The target is an ESAT-6-like protein from Bacillaceae: MDSNHVTDLARKYADASEKVKDSEFAIRNIAMREISSWSGKTREQFDQEFQDMLKKYNWFAQELLETSGQLHKAAALIEQTNAEIAAAERAKELASNNLSCKKPTTA

We start from this minibinder of 78 residues: MKKKKSLSSLTRKELQELEEEEQLRQARRRLRNSIQKQQNMQTWFSAPAPKKGPPAKAWAKIIKIMKKTIKMIKKIRI

Computed backbone of the complex, before any changes:
Amino acid sequence: MDSNHVTDLARKYADASEKVKDSEFAIRNIAMREISSWSGKTREQFDQEFQDMLKKYNWFAQELLETSGQLHKAAALIEQTNAEIAAAERAKELASNNLSCKKPTTA
Amino acid sequence: MKKKKSLSSLTRKELQELEEEEQLRQARRRLRNSIQKQQNMQTWFSAPAPKKGPPAKAWAKIIKIMKKTIKMIKKIRI
């Protein structure tokens, strides 16, 4: 398992989360600037759906960031596991080599 | 005892591998949920547009931003 690939994917999720937040901010600014003087029943319906949409943006950004965190944790665990396996294999190899009947030393 | 400690080390390795697999499984599940919710973002486009005045122009800009966001998210893969 390649931890670098998992880390790169985690970074892409965090970047996507930030871009969703940037999009939410841009959408909010458009609404504030361009429809502040508009009123009436159609405006009230727009406001309700707009707020629901902003909540979905915020929730989506949060889900993307949490996915990034899970991927970072997986990458760290992969690195730790690979290091421990490599150390165990090296120790096993050394023990096997030491067991070979080499020339005995006179003591 | 020394044998149990050696078996403990191997058991710990196996437990760590199971933890790794569980973390990856959880991340894949979150990705699948995120893709499903990306489809729900297209439903957000289905909301009725204002029919007249300045809100119609603002809504068109908002829809354009949402489509750009969806396109960017579709590029994410496991």
């Amino acid at each position: 398992m390649d931890s670098n690939h998992v880390t790169d994917l985690a970074r892409k999720y965090a970047d996507a989360s930030e871009k969703v937040k940037d999009s939410e901010f841009a959408i909010r600014n458009i609404a504030m600037r361009e429809i502040s003087s508009w009123s009436g029943k159609t405006r009230e319906q727009f406001d309700q759906e707009f707020q629901d949409m902003l909540k979905k943006y915020n929730w989506f950004a949060q889900e993307l960031l949490e996915t990034s965190g899970q991927l970072h944790k997986a990458a760290a665990l992969i690195e730790q596991t690979n290091a421990e396996i490599a150390a165990a294999e090296r120790a096993k190899e050394l023990a096997s080599n030491n067991l070979s009947c080499k020339k005995p030393t006179t003591a | 005892m020394k044998k149990k400690k050696s078996l403990s080390s191997l058991t710990r390795k196996e437990l760590q591998e199971l933890e790794e697999e569980e973390q990856l499984r959880q991340a894949r599940r979150r990705l699948r949920n995120s893709i499903q919710k990306q489809q729900n973002m297209q439903t957000w486009f289905s909301a009725p547009a204002p029919k007249k005045g300045p809100p119609a122009k603002a809504w068109a800009k908002i829809i354009k931003i949402m489509k750009k966001t969806i396109k960017m998210i579709k590029k994410i893969r496991i």

The site runs along the target's helices. It offers hydrophobic side chains such as Val20, Ile27, Met53, Phe60 and Ile78, among polar ones such as Glu34, Gln70 and Glu84. None of the binders we will see has been made or tested, so every structure and every effect on binding is a prediction.

Each mutant is built from the best binder so far, which we call the parent sequence, and is compared with it. At the outset, the binder has no reliably predicted position on the target.

## Mutant 1

We begin with lysine 61 to asparagine, in the binder's second helix, where the lysine has no contacts we can trust. Predicted affinity is essentially unchanged, and the edit is dropped. The asparagine only grazes the target's Ile30 and Glu34, probably too lightly to anchor anything.

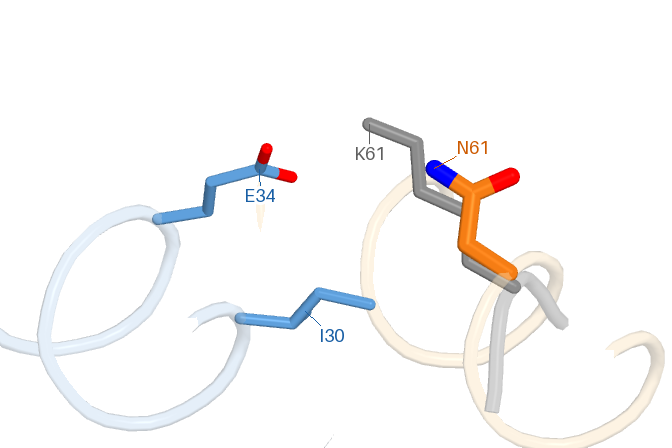
Lysine 61 to asparagine near target Ile30 and Glu34, with the old side chain gray, the new one orange and target residues blue. These views use one predicted model apiece and draw its polar contacts as dashes; only those that persist from model to model count as bonds in the text.

## Mutant 2

Next is methionine 66 to tyrosine, on the same helix and also without known partners. Again predicted affinity holds level, so we stay with the starting sequence. The binder's placement remains uncertain, leaving no contacts to interpret.

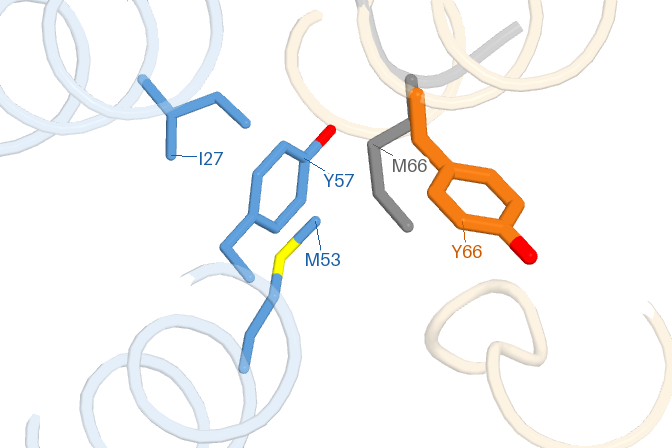
Methionine 66 to tyrosine, with target Ile27, Met53 and Tyr57.

## Mutant 3

In the first helix we change glutamate 20 to isoleucine. The glutamate, too, has no dependable contacts. Predicted affinity increases, and this becomes the parent sequence. Ile20 rests against the target's Met1 and Ile78. Burying a carboxylate is costly, so a hydrocarbon side chain plausibly lets the helix settle onto this nonpolar patch.

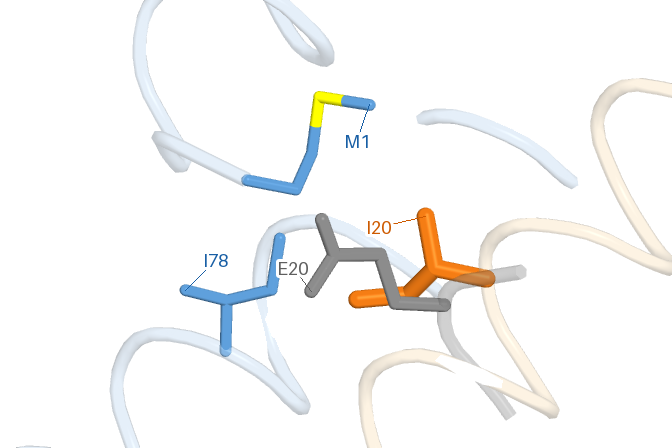
Glutamate 20 to isoleucine by target Met1 and Ile78, with the old binder overlaid on the new pose.

## Mutant 4

Serine 6 to glutamate alters a loop residue that makes no lasting contact with the target. There is no real change in predicted affinity, and we keep serine. The glutamate finds no steady partner either, which may be why. Elsewhere, binder Leu24 and Ile73 reach target Met1 and Ala16 respectively, without evident benefit.

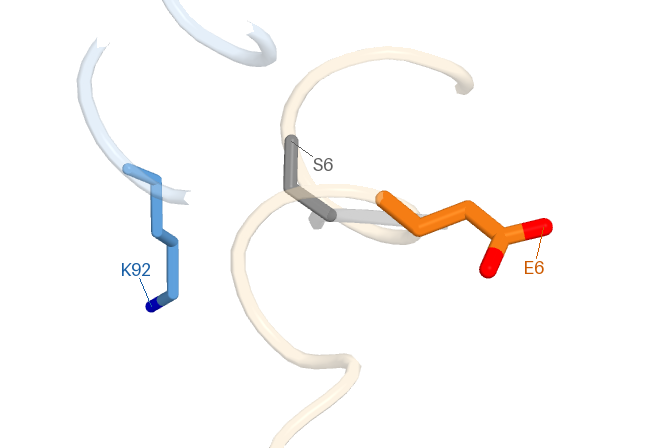
Serine 6 to glutamate, with target Lys92.

## Mutant 5

Now take proline 55 to methionine. The proline, in the second helix, lies against the target's Trp38. Predicted affinity decreases, so proline stays. Methionine still touches target Trp38 and adds Thr42 and Phe46, while binder Ile62 gains target Met53. Against that, binder Ala58 and Ile65 lose target Ile35 and Ala26. This mixed exchange does not clearly explain the decrease.

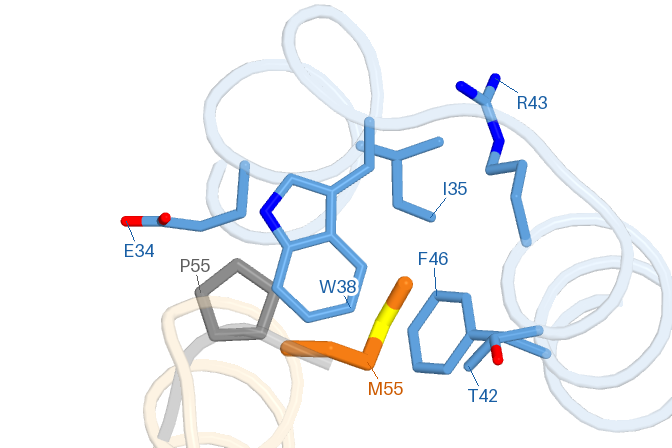
Proline 55 to methionine, with target Trp38, Thr42 and Phe46.

## Mutant 6

Here the edits are glutamine 16 to glutamate, lysine 61 to arginine, isoleucine 62 to glutamate and isoleucine 65 to methionine. Gln16 touches target Leu77 and hydrogen-bonds to Thr81, and Lys61 meets target Ile30 and Glu34. The two isoleucines together cover target Ser23, Ala26, Ile27 and Ile30.

Predicted affinity decreases sharply, and the set is discarded. The binder no longer has a dependable placement. A charge at position 62, facing the target's isoleucines, is a reasonable suspect, but we cannot assign blame within the group.

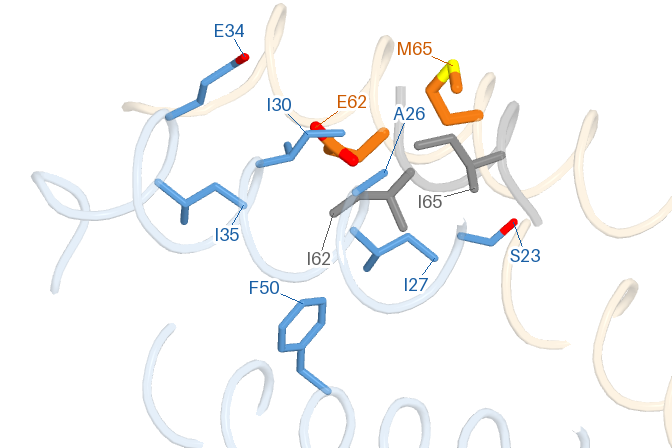
Isoleucine 62 to glutamate and isoleucine 65 to methionine, overlaid on the earlier pose near target Ser23, Ala26, Ile27 and Ile30.

## Mutant 7

Isoleucine 65 to alanine edits a side chain that spans the target's Ser23, Ala26 and Ile27. The result is a decrease in predicted affinity, so we retain isoleucine. Alanine reaches only target Ile27, and binder Ile20 and Lys61 lose their packing against target Met1 and Glu34. A lone methyl group seems too small to fill this space.

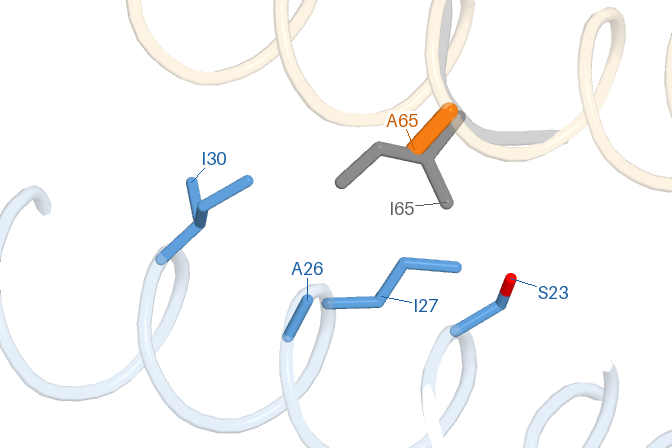
Isoleucine 65 to alanine, with target Ser23, Ala26 and Ile27.

## Mutant 8

Glutamine 16 to glutamate now appears alone. Recall that the glutamine contacts target Leu77 and hydrogen-bonds to Thr81. Predicted affinity decreases, and the edit is set aside. Glutamate keeps the bond to target Thr81 and packs there, but loses Leu77. Because the two side chains are nearly the same shape, charge is the likely cause, perhaps through repulsion from the target's nearby Glu84.

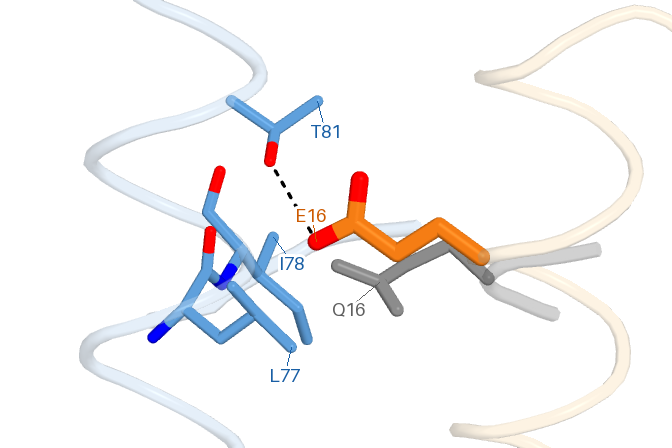
Glutamine 16 to glutamate, with target Leu77, Ile78 and Thr81.

## Mutant 9

Consider lysine 61 to leucine. The lysine lies along target Ile30 and Glu34, forming a salt bridge with the latter. This edit decreases predicted affinity and is not kept. Leucine holds on to target Ile30 alone, and binder Met41 and Ala58 lose target Met53 and Ile35. Lysine apparently does two jobs, packing with its carbon chain and pairing with its charged tip, and leucine can do only the first.

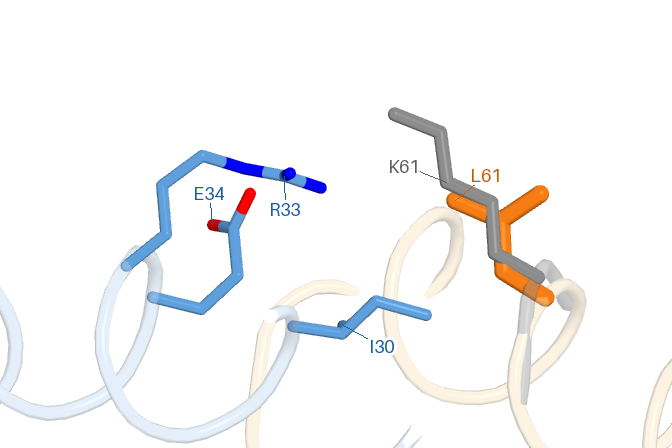
Lysine 61 to leucine, with target Ile30, Arg33 and Glu34.

## Mutant 10

This mutant combines leucine 24 to isoleucine, glutamine 38 to asparagine, methionine 41 to asparagine and isoleucine 73 to valine. Leu24 only brushes the target, Gln38 and Ile73 both meet target Phe60, and Met41 touches target Met53, Lys56 and Tyr57.

Predicted affinity stays about the same, and the parent sequence stands. Ile24 meets target Met1, Asn38 and Val73 keep target Phe60, and the valine adds target Leu64. Asn41 retains only target Lys56. Small gains and losses may be cancelling.

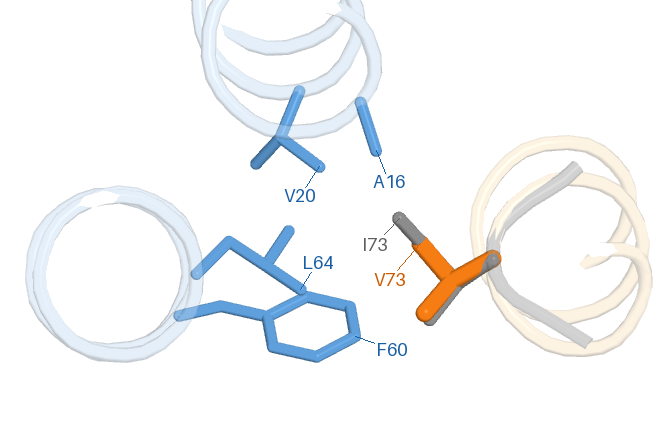
Isoleucine 73 to valine, with target Phe60 and Leu64.

## Mutant 11

The next group is arginine 30 to glutamate, leucine 31 to methionine, alanine 58 to serine and isoleucine 78 to asparagine. Arg30 hydrogen-bonds to target Thr67, and Leu31 skims target Tyr13 and Leu64. The binder's Ala58 and Ile78 touch target Ile35 and Leu9, respectively.

We see a large decrease in predicted affinity, and none of these edits survives. The binder cannot be placed with confidence. Reversing a charge near target Glu63 and Glu66 could contribute, as could making two nonpolar contacts polar.

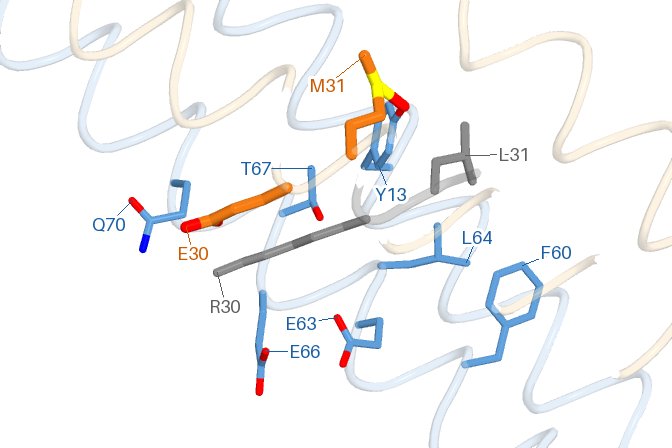
Arginine 30 to glutamate and leucine 31 to methionine, with target Tyr13, Glu63, Glu66 and Thr67.

## Mutant 12

With leucine 31 to serine, we return to the side chain that skims target Tyr13 and Leu64. Predicted affinity hardly moves, so leucine remains. Serine forms a hydrogen bond to target Tyr13, which may simply replace one modest interaction with another.

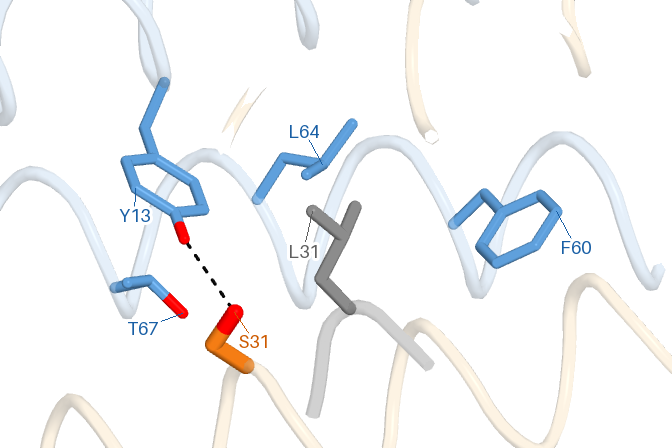
Leucine 31 to serine, with target Tyr13 and Leu64.

## Mutant 13

Back on the second helix comes threonine 69 to isoleucine. The threonine hydrogen-bonds to the target's Ser23. Predicted affinity increases greatly, giving us a new parent sequence.

Ile69 packs against target Val20. Both threonine and isoleucine branch near the backbone, but isoleucine carries an ethyl group in place of the hydroxyl, and hydrophobic burial here is probably worth more than the hydrogen bond. Distant contacts adjust too: binder Gln16, Leu24 and Arg30 gain target Glu84, Ala74 and Glu66, while binder Ile20, Trp44 and Ala58 lose target Met1, Glu49 and Ile35.

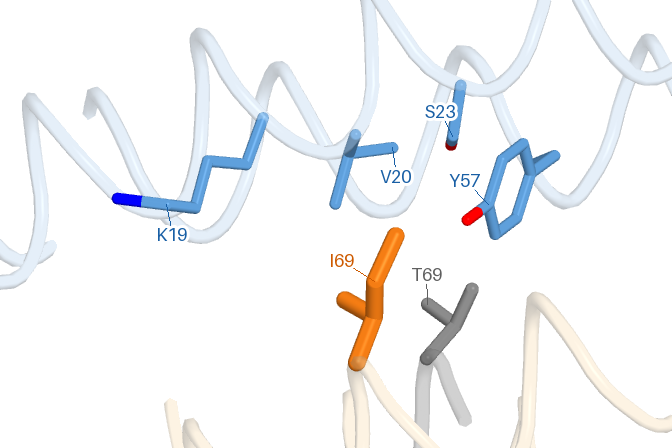
Threonine 69 to isoleucine, with target Lys19, Val20 and Ser23.

## Mutant 14

Now we have lysine 13 to arginine, glutamine 16 to arginine, proline 48 to lysine and tryptophan 59 to tyrosine. Lys13 touches target Ile85, Gln16 hydrogen-bonds to target Thr81 and Glu84, and Pro48 has no stable partner. Trp59 lies against target Phe46, Glu49, Phe50 and Met53.

Together the edits increase predicted affinity, and all enter the parent sequence. Arg13 keeps target Ile85. Arg16 stretches along target Leu77, Gln80 and Thr81 and makes a salt bridge with Glu84. Lys48 reaches target Glu49, while Tyr59 retains only target Phe46. Positive charge near the target's glutamates is an attractive explanation, consistent with glutamate's effect at position 16, but no edit is isolated here.

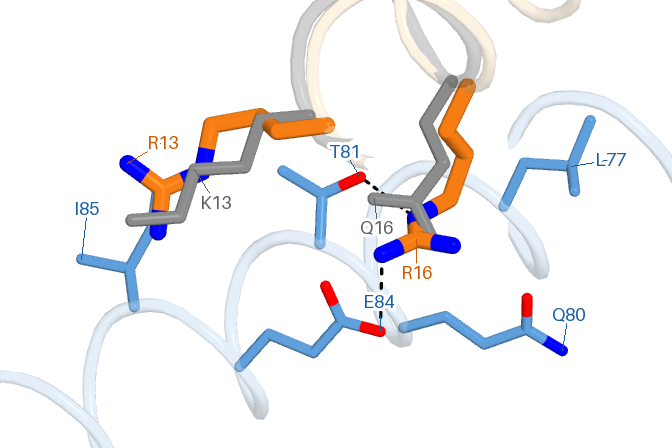
Glutamine 16 to arginine and lysine 13 to arginine, with target Leu77, Thr81, Glu84 and Ile85.

## Mutant 15

Proline 55 to isoleucine revisits the contact with target Trp38. Predicted affinity is much as before, and we keep proline. Isoleucine touches that tryptophan along with target Ile35, Thr42 and Phe46. As with methionine, broader contact brings no advantage, and the contacts do not tell us why.

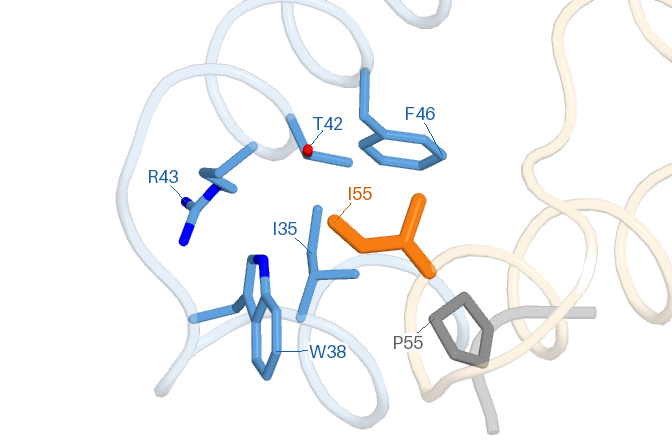
Proline 55 to isoleucine, with target Ile35, Trp38, Thr42 and Phe46.

## Mutant 16

Leucine 31 to isoleucine edits a residue that now rests on target Tyr13. The swap leaves predicted affinity about level and is not adopted. Isoleucine makes the same contact. Taken with the serine result, this suggests a tolerant position.

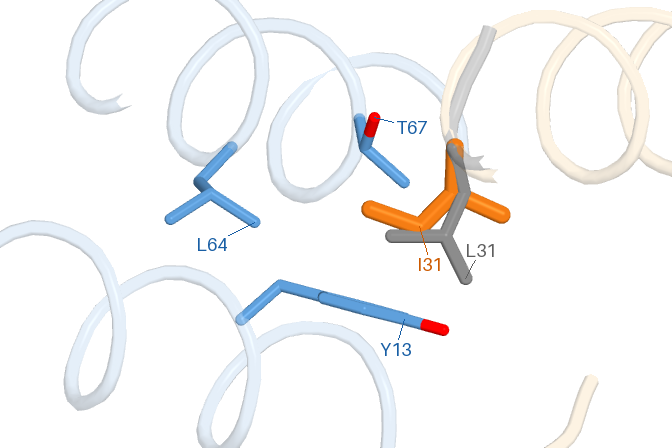
Leucine 31 to isoleucine, with target Tyr13, Leu64 and Thr67.

## Mutant 17

This set is glutamine 26 to isoleucine, isoleucine 35 to valine, proline 50 to serine and isoleucine 73 to proline. Gln26 hydrogen-bonds to target Gln70, the binder's Ile35 meets target Phe60, and Pro50 sits in a loop without a regular partner. Ile73 nestles among target Ala16, Phe60 and Leu64.

Predicted affinity decreases steeply, and the set is rejected. The binder shifts on the target. Ile26 touches target Gln70 without the hydrogen bond, Val35 merely grazes target Tyr13, and Ser50 stays free. Pro73 meets target Leu9 and makes a backbone hydrogen bond to Tyr13. Proline tends to disrupt helices, so it may be responsible, although positions 35 and 73 both lose target Phe60.

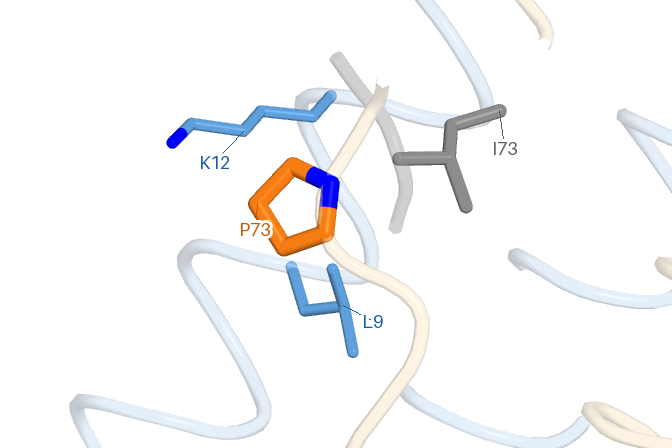
Isoleucine 73 to proline by target Leu9 and Lys12, with the old binder overlaid on the new pose.

## Mutant 18

Methionine 41 to asparagine is now tried alone, where methionine touches target Met53 and Lys56. We find no appreciable change in predicted affinity, and methionine stays. Asparagine keeps both neighbors and hydrogen-bonds to the backbone of target Met53, perhaps compensating for its smaller nonpolar surface.

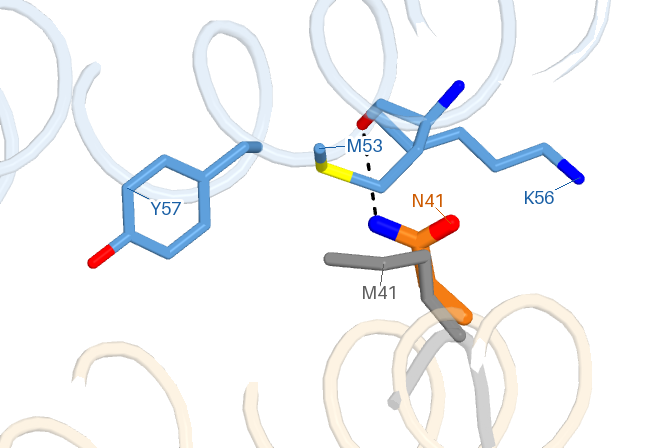
Methionine 41 to asparagine, with target Met53, Lys56 and Tyr57.

## Mutant 19

Here we combine lysine 5 to phenylalanine, arginine 12 to tyrosine, glutamine 23 to valine and proline 55 to tryptophan. Lys5 has no consistent contact, and Arg12 scarcely reaches target Glu84. Gln23 lies on target Lys73 and Ala74, and Pro55 on target Trp38.

Predicted affinity is effectively unchanged, so the parent sequence is retained. Phe5 remains unengaged, Tyr12 hydrogen-bonds to target Glu84 and touches Ile85, and Val23 keeps the glutamine's partners. Trp55 spreads over target Ile35, Trp38, Arg43 and Phe46. Binder Gln26 loses its hydrogen bond to target Gln70, which may offset any gains.

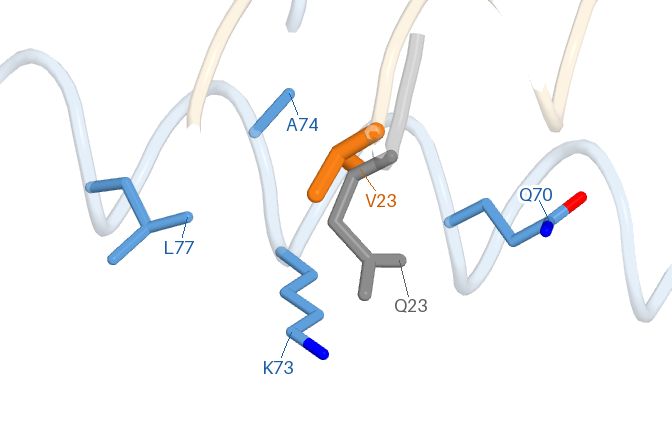
Glutamine 23 to valine, with target Gln70, Lys73, Ala74 and Leu77.

## The resulting design

The best design overall has this sequence: MKKKKSLSSLTRRELRELEIEEQLRQARRRLRNSIQKQQNMQTWFSAKAPKKGPPAKAYAKIIKIMKKIIKMIKKIRI

It carries Ile20, Ile69 and the jointly introduced Arg13, Arg16, Lys48 and Tyr59. Its predicted affinity is far above that of the start, and its interface is confidently modelled.

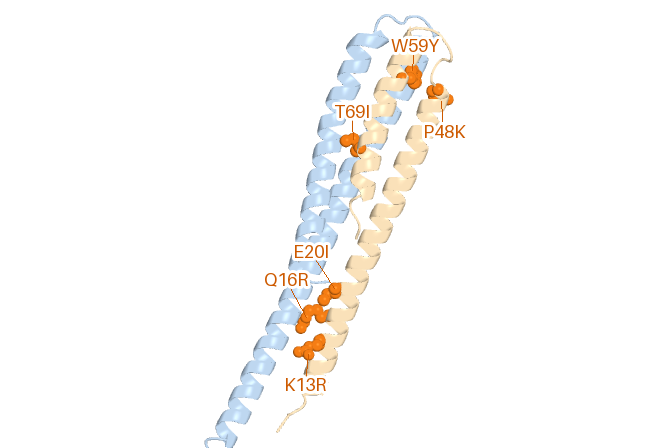
The final complex, with the target pale blue, the binder pale orange and side chains that differ from the start as orange spheres.

So what does this target want? Most clearly, the predictions favor hydrophobic side chains at binder positions 20 and 69. In the final model, Ile20 lies against target Leu77 and Ile78, and Ile69 against target Lys19 and Ser23, close to Val20. Binder Ile62 and Ile65 continue that face over target Ile27, while binder Ile35, Ile70 and Ile73 gather around target Phe60.

Around this core, the predictions favor long, positive side chains: binder Arg16, Arg30 and Lys61 pair with target Glu84, Glu63 and Glu34, with single-edit support strongest for Lys61. Binder positions 6, 31 and 41 tolerate the alternatives tried, and extra bulk at 55 earns nothing. The predictions argue against glutamate at 16, methionine at 55, leucine at 61 and alanine at 65. Less certainly, since these edits come in groups, they also warn against acids at 30 or 62 and a proline within the helix at 73.